How does a binder grip a site made mostly of loops, where acidic and basic side chains lie among aromatic and aliphatic ones? Covering the greasy parts is favorable, but any charge buried along the way needs a partner. The target here is human tyrosine-protein phosphatase non-receptor type 20 (PTPN20), and the binder is a nanobody. All structures and binding effects come from computation, not experiment.

Target sequence: IMQEFMALELKNLPGEFNSGNQPSNREKNRYRDILPYDSTRVPLGKSKDYINASYIRIVNCGEEYFYIATQGPLLSTIDDFWQMVLENNSNVIAMITREIEGGIIKCYHYWPISLKKPLELKHFRVFLENYQILQYFIIRMFQVVEKSTGTSHSVKQLQFTKWPDHGTPASADSFIKYIRYARKSHLTGPMVVHCSAGIGRTGVFLCVDVVFCAIVKNCSFNIMDIVAQMREQRSGMVQTKEQYHFCYDIVLEV

Starting nanobody: EVQLVESGGGVVQPGGSLRLSCAASGFTVLSYELYWYRQAAGIERELIASITDSGSTNYADSVKGRFTISRDNSENTMYLQMNSLRAEDTGLYYCVKGYRSSSDERSHLDHWGQGTLVTVSS

Structure prediction before any mutation:
């Protein structure tokens, strides 16, 4: 396992980060050194505007699994985030972080808090239609209305709340249930997955989801290959050796 | 560090009463929305009672009129008074800090107690 992670870390990947490094886009990045590749970044609108987000396509057993891996939205990027979700027709957002962890802001609160007051954005109005609070994750159902057309979109957000500030979860069971619920909820578009930076916990989620799908189809899988594919499309996916090991731990528990 | 410790669970006959306690540390019970959840064997956790920072309460229909949520600032403790207990009230009861359904606060369910077992049997 460790030799695999070291091999992934040593691999030189070609790729450019010119869009994320533009002076006008630097304020749109949560972390200045965690950027999407130009070739796989998610464009916004016809002008192909910038958001710190990457398309991820993982191929296993002739099946393609499609995701958007992104950072936790900033106050200044909330409109862009919802635009990305709607333009890609995504119905599931998987959020693998609390808003504040260890006193540090990891992700801005980009959704309406109450059933009574919608979130008013420049081009959208976001309604919280329903929520359910579970021990390990929160389910939120949103109706997103585009102001110019009146078109309405349903989006389910699944917030995992039990990832520790340091390391990985002690119990894989809660995260397994979370991932399976997210996959069951998926209907349209790429699954939008984020944590704080959009590479660590996000990478674990994507890897394990592909493995679970392979198991259901009685297909083979290779965790090293899955992580290698992700890293070609967003730099540094599965950020630490502990996270890489956790991918194996989860799979062995199933 | 935020901690929630439940106590007061036990075995009781139908029609009996129990009082559950949730001792809190690392925060003030008056400042947050607090919840009681119940988990019966083989089913998902169910929200049964909540209390807001202003003292407003809400109850699941299955327990309304029988259960009362309250809190005591001097003990930094939340309570659930359970009366007229029924067999279907059997389960593991959790104290939960966070998510406030009546406010625009950003907090969410982020701390759960370990649970206290209530068994209602004849």
């Amino acid at each position: 396992i460790m030799q695999e992670f070291m091999a992934l870390e040593l691999k030189n990947l070609p790729g450019e980060f010119n869009s994320g490094n533009q002076p006008s886009n630097r304020e749109k990045n949560r972390y200045r050194d965690i950027l999407p590749y130009d070739s796989t970044r998610v464009p916004l609108g016809k002008s192909k505007d910038y958001i710190n987000a990457s398309y991820i396509r993982i191929v296993n057993c002739g099946e393609e699994y499609f995701y958007i891996a992104t950072q936790g939205p900033l106050l200044s990027t909330i409109d862009d985030f919802w635009q990305m979700v709607l333009e890609n027709n995504s119905n599931v957002i998987a959020m693998i972080t609390r808003e504040i962890e260890g006193g540090i802001i990891k992700c801005y609160h980009y959704w309406p808090i109450s059933l009574k007051k919608p979130l008013e954005l420049k081009h959208f109005r976001v309604f919280l239609e329903n929520y359910q609070i579970l021990q390990y994750f929160i389910i939120r159902m949103f109706q997103v209305v585009e102001k110019s057309t009146g078109t309405s979109h349903s989006v389910k957000q699944l917030q995992f709340t039990k990832w520790p500030d340091h390391g990985t979860p002690a119990s894989a069971d809660s995260f397994i249930k979370y991932i399976r619920y997210a996959r069951k909820s998926h209907l349209t578009g790429p699954m939008v997955v984020h944590c704080s930076a959009g590479i660590g916990r996000t990478g674990v989620f994507l890897c394990v989801d592909v493995v679970f799908c392979a198991i259901v189809k009685n297909c083979s899988f290779n965790i090293m290959d899955i992580v290698a594919q992700m890293r070609e499309q967003r730099s540094g996916m599965v950020q630490t050796k502990e996270q890489y090991h956790f991918c194996y731990d989860i799979v062995l528990e199933v | 560090e935020v901690q929630l410790v439940e106590s007061g669970g036990g075995v009781v006959q139908p029609g009996g009463s129990l009082r559950l306690s949730c001792a809190a540390s690392g925060f003030t019970v008056l400042s947050y929305e607090l919840y009681w959840y119940r988990q019966a064997a083989g089913i998902e956790r169910e929200l049964i009672a909540s209390i807001t920072d202003s003292g407003s309460t809400n109850y699941a229909d299955s327990v309304k009129g029988r259960f009362t949520i309250s809190r005591d600032n001097s003990e930094n403790t939340m309570y659930l008074q359970m009366n007229s207990l029924r067999a279907e009230d059997t389960g593991l009861y959790y104290c939960v800090k966070g998510y406030r359904s009546s406010s625009d606060e950003r907090s969410h369910l982020d701390h759960w107690g370990q649970g206290t077992l209530v068994t209602v049997s004849s």

Numbering runs sequentially along each chain, without an antibody scheme. Each mutant is built from and compared with the reference, the best design so far. The first reference is the starting nanobody, which has no reliable placement on the target.

Problem: What does Y99W+D104L+R106N+L109I do in the binder's third binding loop, CDR3?

Solution: The mutant ranks just as poorly as the reference. Removing two charges and adding hydrophobic bulk leaves the placement uncertain, so there are no contacts to interpret.

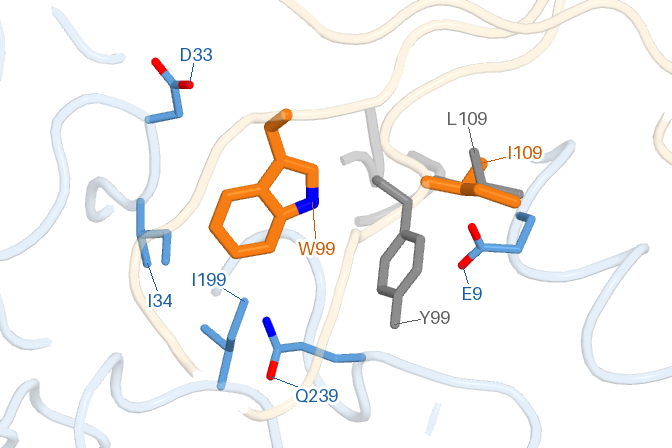
Y99W and L109I near target D33, I34 and I199, with the old binder overlaid on the new pose, old side chains gray, new ones orange and target residues blue. The close-ups each come from a single predicted structure, whose polar contacts are dashed; only those that persist from model to model count as bonds in the text.

Problem: How does another CDR3 set, Y99M+S101W+S103Y+R106T, fare?

Solution: It ranks equally low, and the start remains the reference. Aromatic rings at binder positions 101 and 103 are not enough, in this combination, to settle the pose.

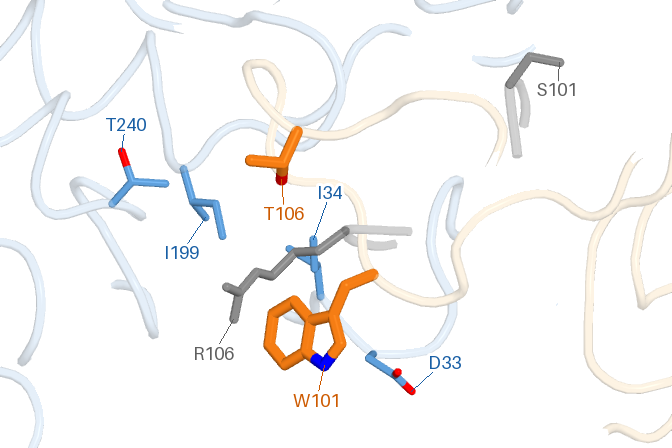
R106T and S101W near target D33, I34, I199 and T240, with the old binder overlaid on the new pose.

Problem: What follows from V29F+S31E+S102Y+S103Y+S107W, spanning CDR1 and CDR3?

Solution: This mutant ranks far higher and becomes the reference. A defined pose appears, with binder Y102 nestled against target Y31, I34, A197, I199 and Q239. It makes a hydrogen bond to target Q239 and a backbone hydrogen bond to target D33. Tyrosine suits such a patch, offering a broad ring and a polar tip.

Binder Y103 rests on target I34 and also bonds through its backbone to target D33, while binder E31 forms a salt bridge with target R30. Binder F29 and W107 make no lasting contact. The tyrosines look central, but no swap is tested alone.

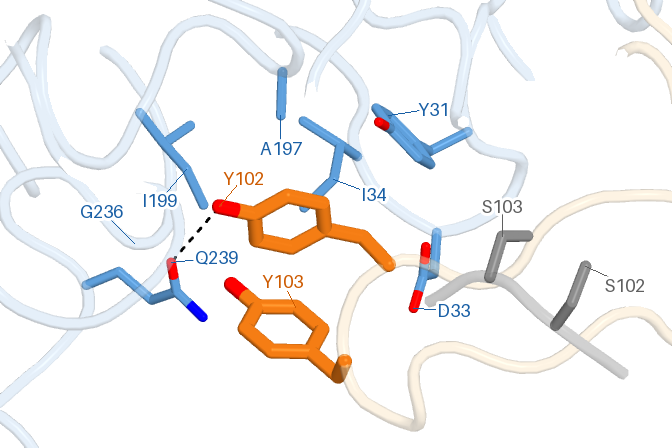
S102Y and S103Y near target Y31, D33, I34, I199 and Q239, with the old binder overlaid on the new pose.

Problem: What is the effect of K97N+Y102V in CDR3?

Solution: The predicted effect is strongly negative, so the reference stays. Asparagine cannot reproduce binder K97's salt bridge to target E27, and valine lacks the reach and hydroxyl of binder Y102. The pose becomes uncertain again, which either loss or both could explain.

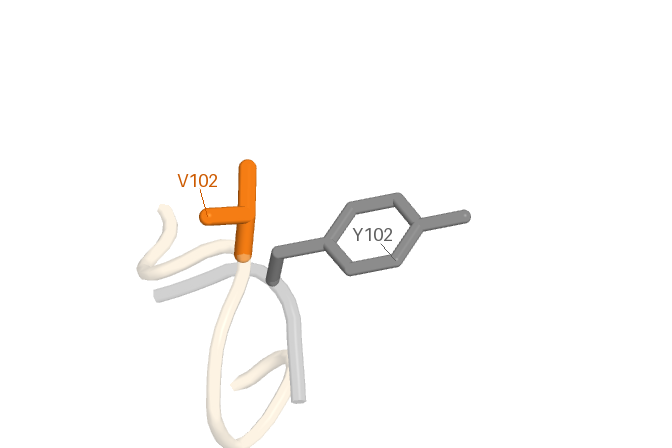
Y102V, with the old binder overlaid on the new pose and no target residue close enough to draw.

Problem: Where does F27R+R100W, in CDR1 and CDR3, rank?

Solution: It ranks far lower and is dropped. In the reference, binder F27 lies against target E27, while binder R100 lies against target Y31 and pairs backbone to backbone with target R32. The mutant has no dependable pose. A rigid indole may disturb that pairing, though the new charge at binder position 27 could also be responsible.

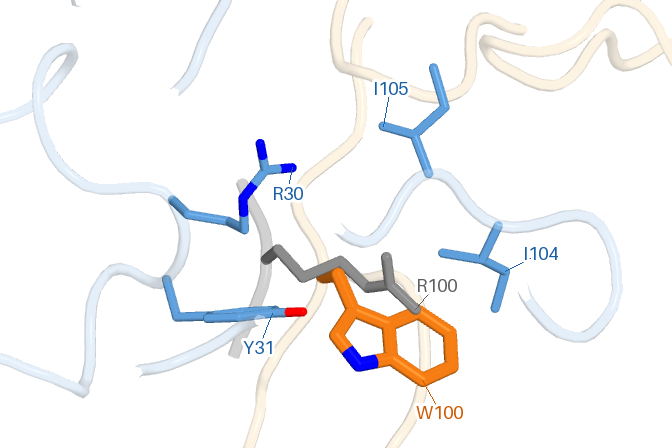
R100W with target R30, Y31, I104 and I105.

Problem: What happens with F29V+S50A, in CDR1 and CDR2?

Solution: The predicted effect is large and positive, making this the new reference. Neither position holds a steady target contact before or after, but the nearby interface shifts. Binder E31 gives up its salt bridge to target R30, settles against target L75 and hydrogen-bonds to the side chain and backbone of target S76. Binder T28 loses its hold on those two residues. Restoring valine may let CDR1 sit differently, an indirect effect.

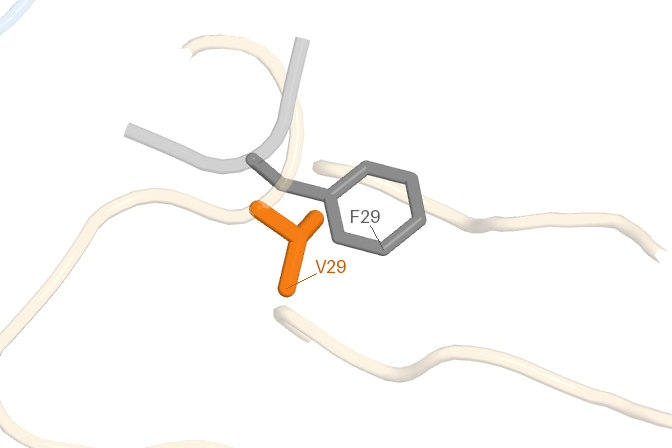
F29V, with no target residue close enough to draw.

Problem: What does A50S+T52R do in CDR2?

Solution: The ranking is essentially unchanged, as is the reference. Neither position engages the target in either form. That serine can return at binder position 50 hints that F29V mattered more in the previous mutant.

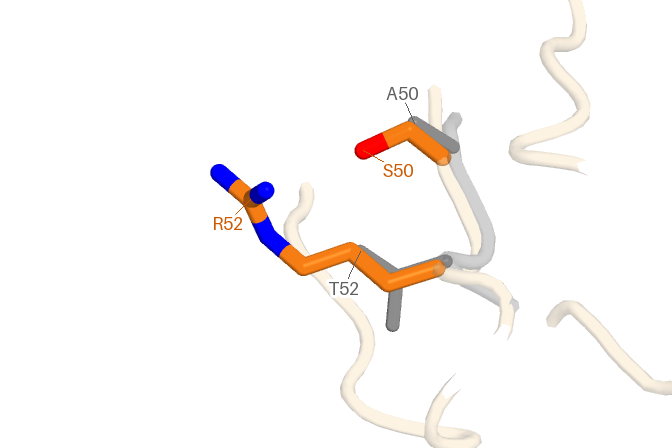
A50S and T52R, with no target residue in drawing range.

Problem: How does T28I+S54R+S101T, one swap in each CDR, compare?

Solution: It ranks about level and is not kept. Binder I28 leans on target L75 and S76, which threonine only grazed. Binder R54 extends serine's contact with target I105 to target I100 and G103, hydrogen-bonding to the latter's backbone. Binder T101 replaces a hydrogen bond to target D33 with packing. Losses elsewhere, including binder F27's contact with target E27, may offset the gains.

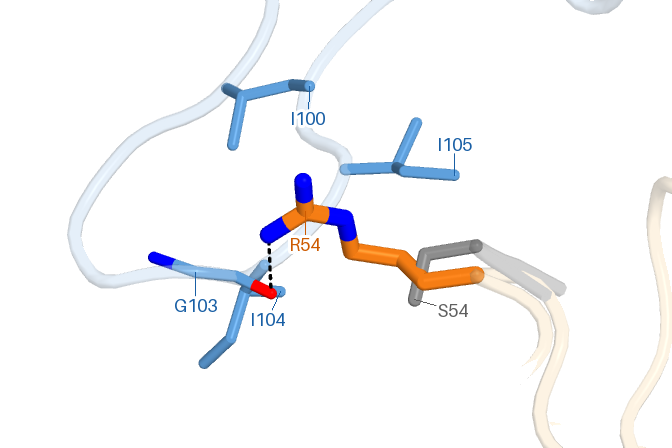
S54R with target I100, G103, I104 and I105.

Problem: What comes of E33H+S101T, in CDR1 and CDR3?

Solution: The predicted effect is neutral, and the reference stands. Binder position 33 has no steady contact either way, and binder T101 again trades its hydrogen bond to target D33 for packing. Binder Y103 reaches target I199 while binder D53 leaves target I105, perhaps an even exchange.

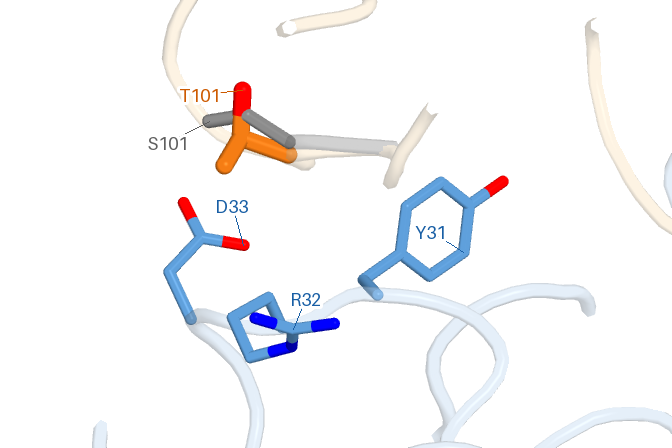
S101T with target Y31, R32 and D33.

Problem: What about T28I+L30R+S101T+H111V, across the same two loops?

Solution: This also ranks about the same and is set aside. Where leucine brushed target L75, binder R30 packs against target Y108 and hydrogen-bonds to it. Binder I28, T101 and Y103 repeat their added packing, and position 111 makes no lasting contact. Binder F27 and E31 lose packing on target E27 and S76, respectively, possibly cancelling the benefit.

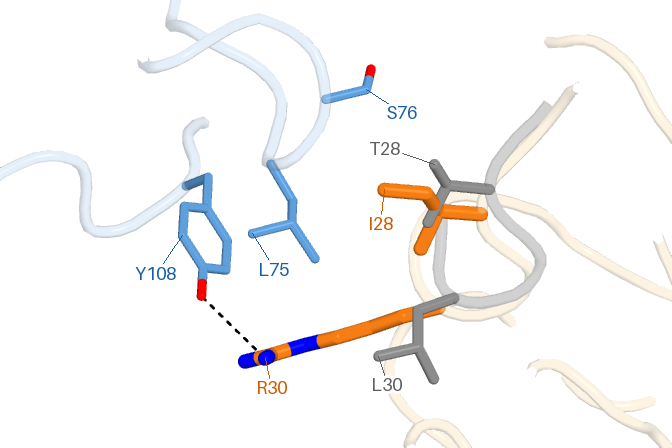
T28I and L30R with target L75, S76 and Y108.

Problem: What does the CDR1 swap L30R do alone?

Solution: It ranks lower, so leucine stays. Binder R30 now only skims target L75 and Y108, without the hydrogen bond. Binder R100 loses its bond to the backbone of target I105, although it also moves clear of the like charges of target R30 and K106. The lost bond and a poorly partnered arginine may be costs that the previous combination avoided.

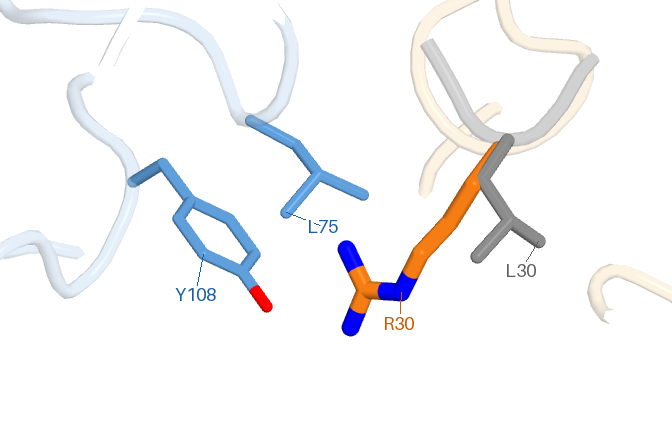
L30R with target L75 and Y108.

Problem: How does E33H+A50S+S54T+S101T+H111V, spread over all three CDRs, fare?

Solution: The mutant ranks higher and takes over as the reference. Binder T54 keeps serine's contact with target I105, binder T101 packs against target D33, and binder Y103 gains target I199. The other swapped positions have no steady contacts. Unlike in E33H+S101T, binder D53 stays on target I105. Gaining packing without that loss may explain the result, but no single swap can be credited.

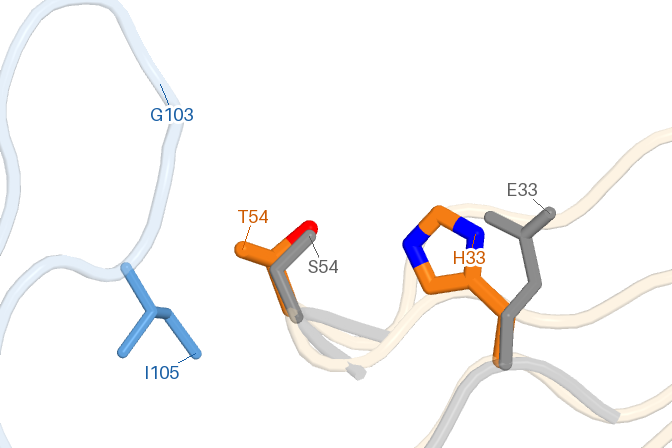
S54T and E33H with target G103 and I105.

Problem: What is the effect of R106K in CDR3?

Solution: The ranking hardly moves, and arginine is retained. Both side chains are positive, and neither holds on to the target.

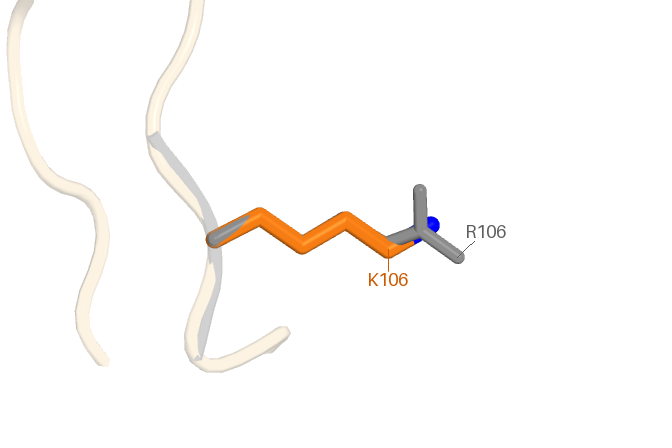
R106K, with no target residue near enough to show.

Problem: Where does L30V+D110Q, in CDR1 and CDR3, land?

Solution: The predicted effect is negative, and the reference holds. Binder V30, like leucine, only grazes target L75. Binder Q110 replaces aspartate's repulsion from target E27 with a hydrogen bond, but forfeits the salt bridge to target R32. That bridge is a plausible cause, although the swaps are not separated and L30R also ranked lower.

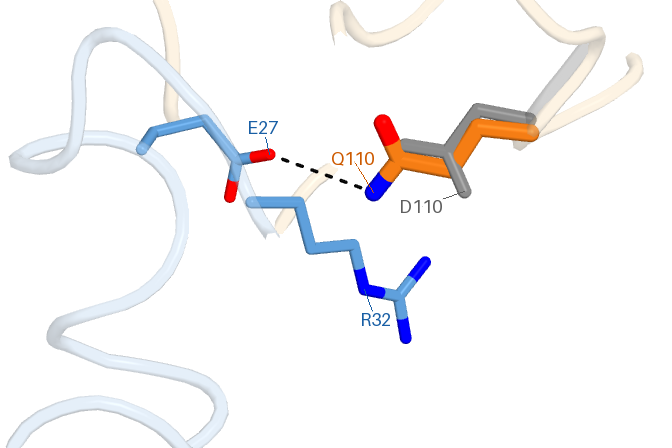
D110Q with target E27 and R32.

The best design overall is the E33H+A50S+S54T+S101T+H111V mutant. It ranks far higher than the start, has a confidently predicted interface, and carries the net swaps S31E+E33H+S54T+S101T+S102Y+S103Y+S107W+H111V.

Final sequence: EVQLVESGGGVVQPGGSLRLSCAASGFTVLEYHLYWYRQAAGIERELIASITDTGSTNYADSVKGRFTISRDNSENTMYLQMNSLRAEDTGLYYCVKGYRTYYDERWHLDVWGQGTLVTVSS

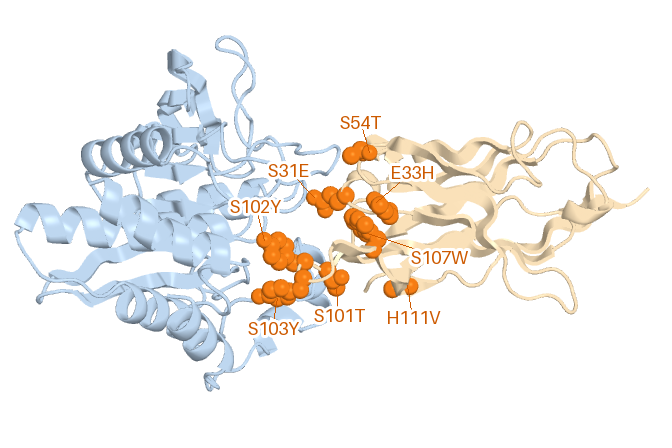
The whole final complex, with the target pale blue, the binder pale orange and side chains that differ from the start as orange spheres.

So what does PTPN20 want from a binder? The predictions favor tyrosines at binder positions 102 and 103, covering target I34 and I199, with backbone hydrogen bonds tying CDR3 to target R32 and D33. They favor matched charges, with binder K97 facing target E27 and binder D110 facing target R32, alongside packing from binder F27 and R100. At the flanks, they favor a hydrogen-bond acceptor, binder E31, beside target L75 and S76, and compact binder D53 and T54 against target I105.

They disfavor shrinking binder Y102 while neutralizing K97, pairing F27R with R100W, introducing L30R alone, and combining D110Q with L30V. Extra contacts at the edge bring no predicted gain when others are lost, while positions without steady contacts can still matter: at binder position 29, valine appears preferable to phenylalanine.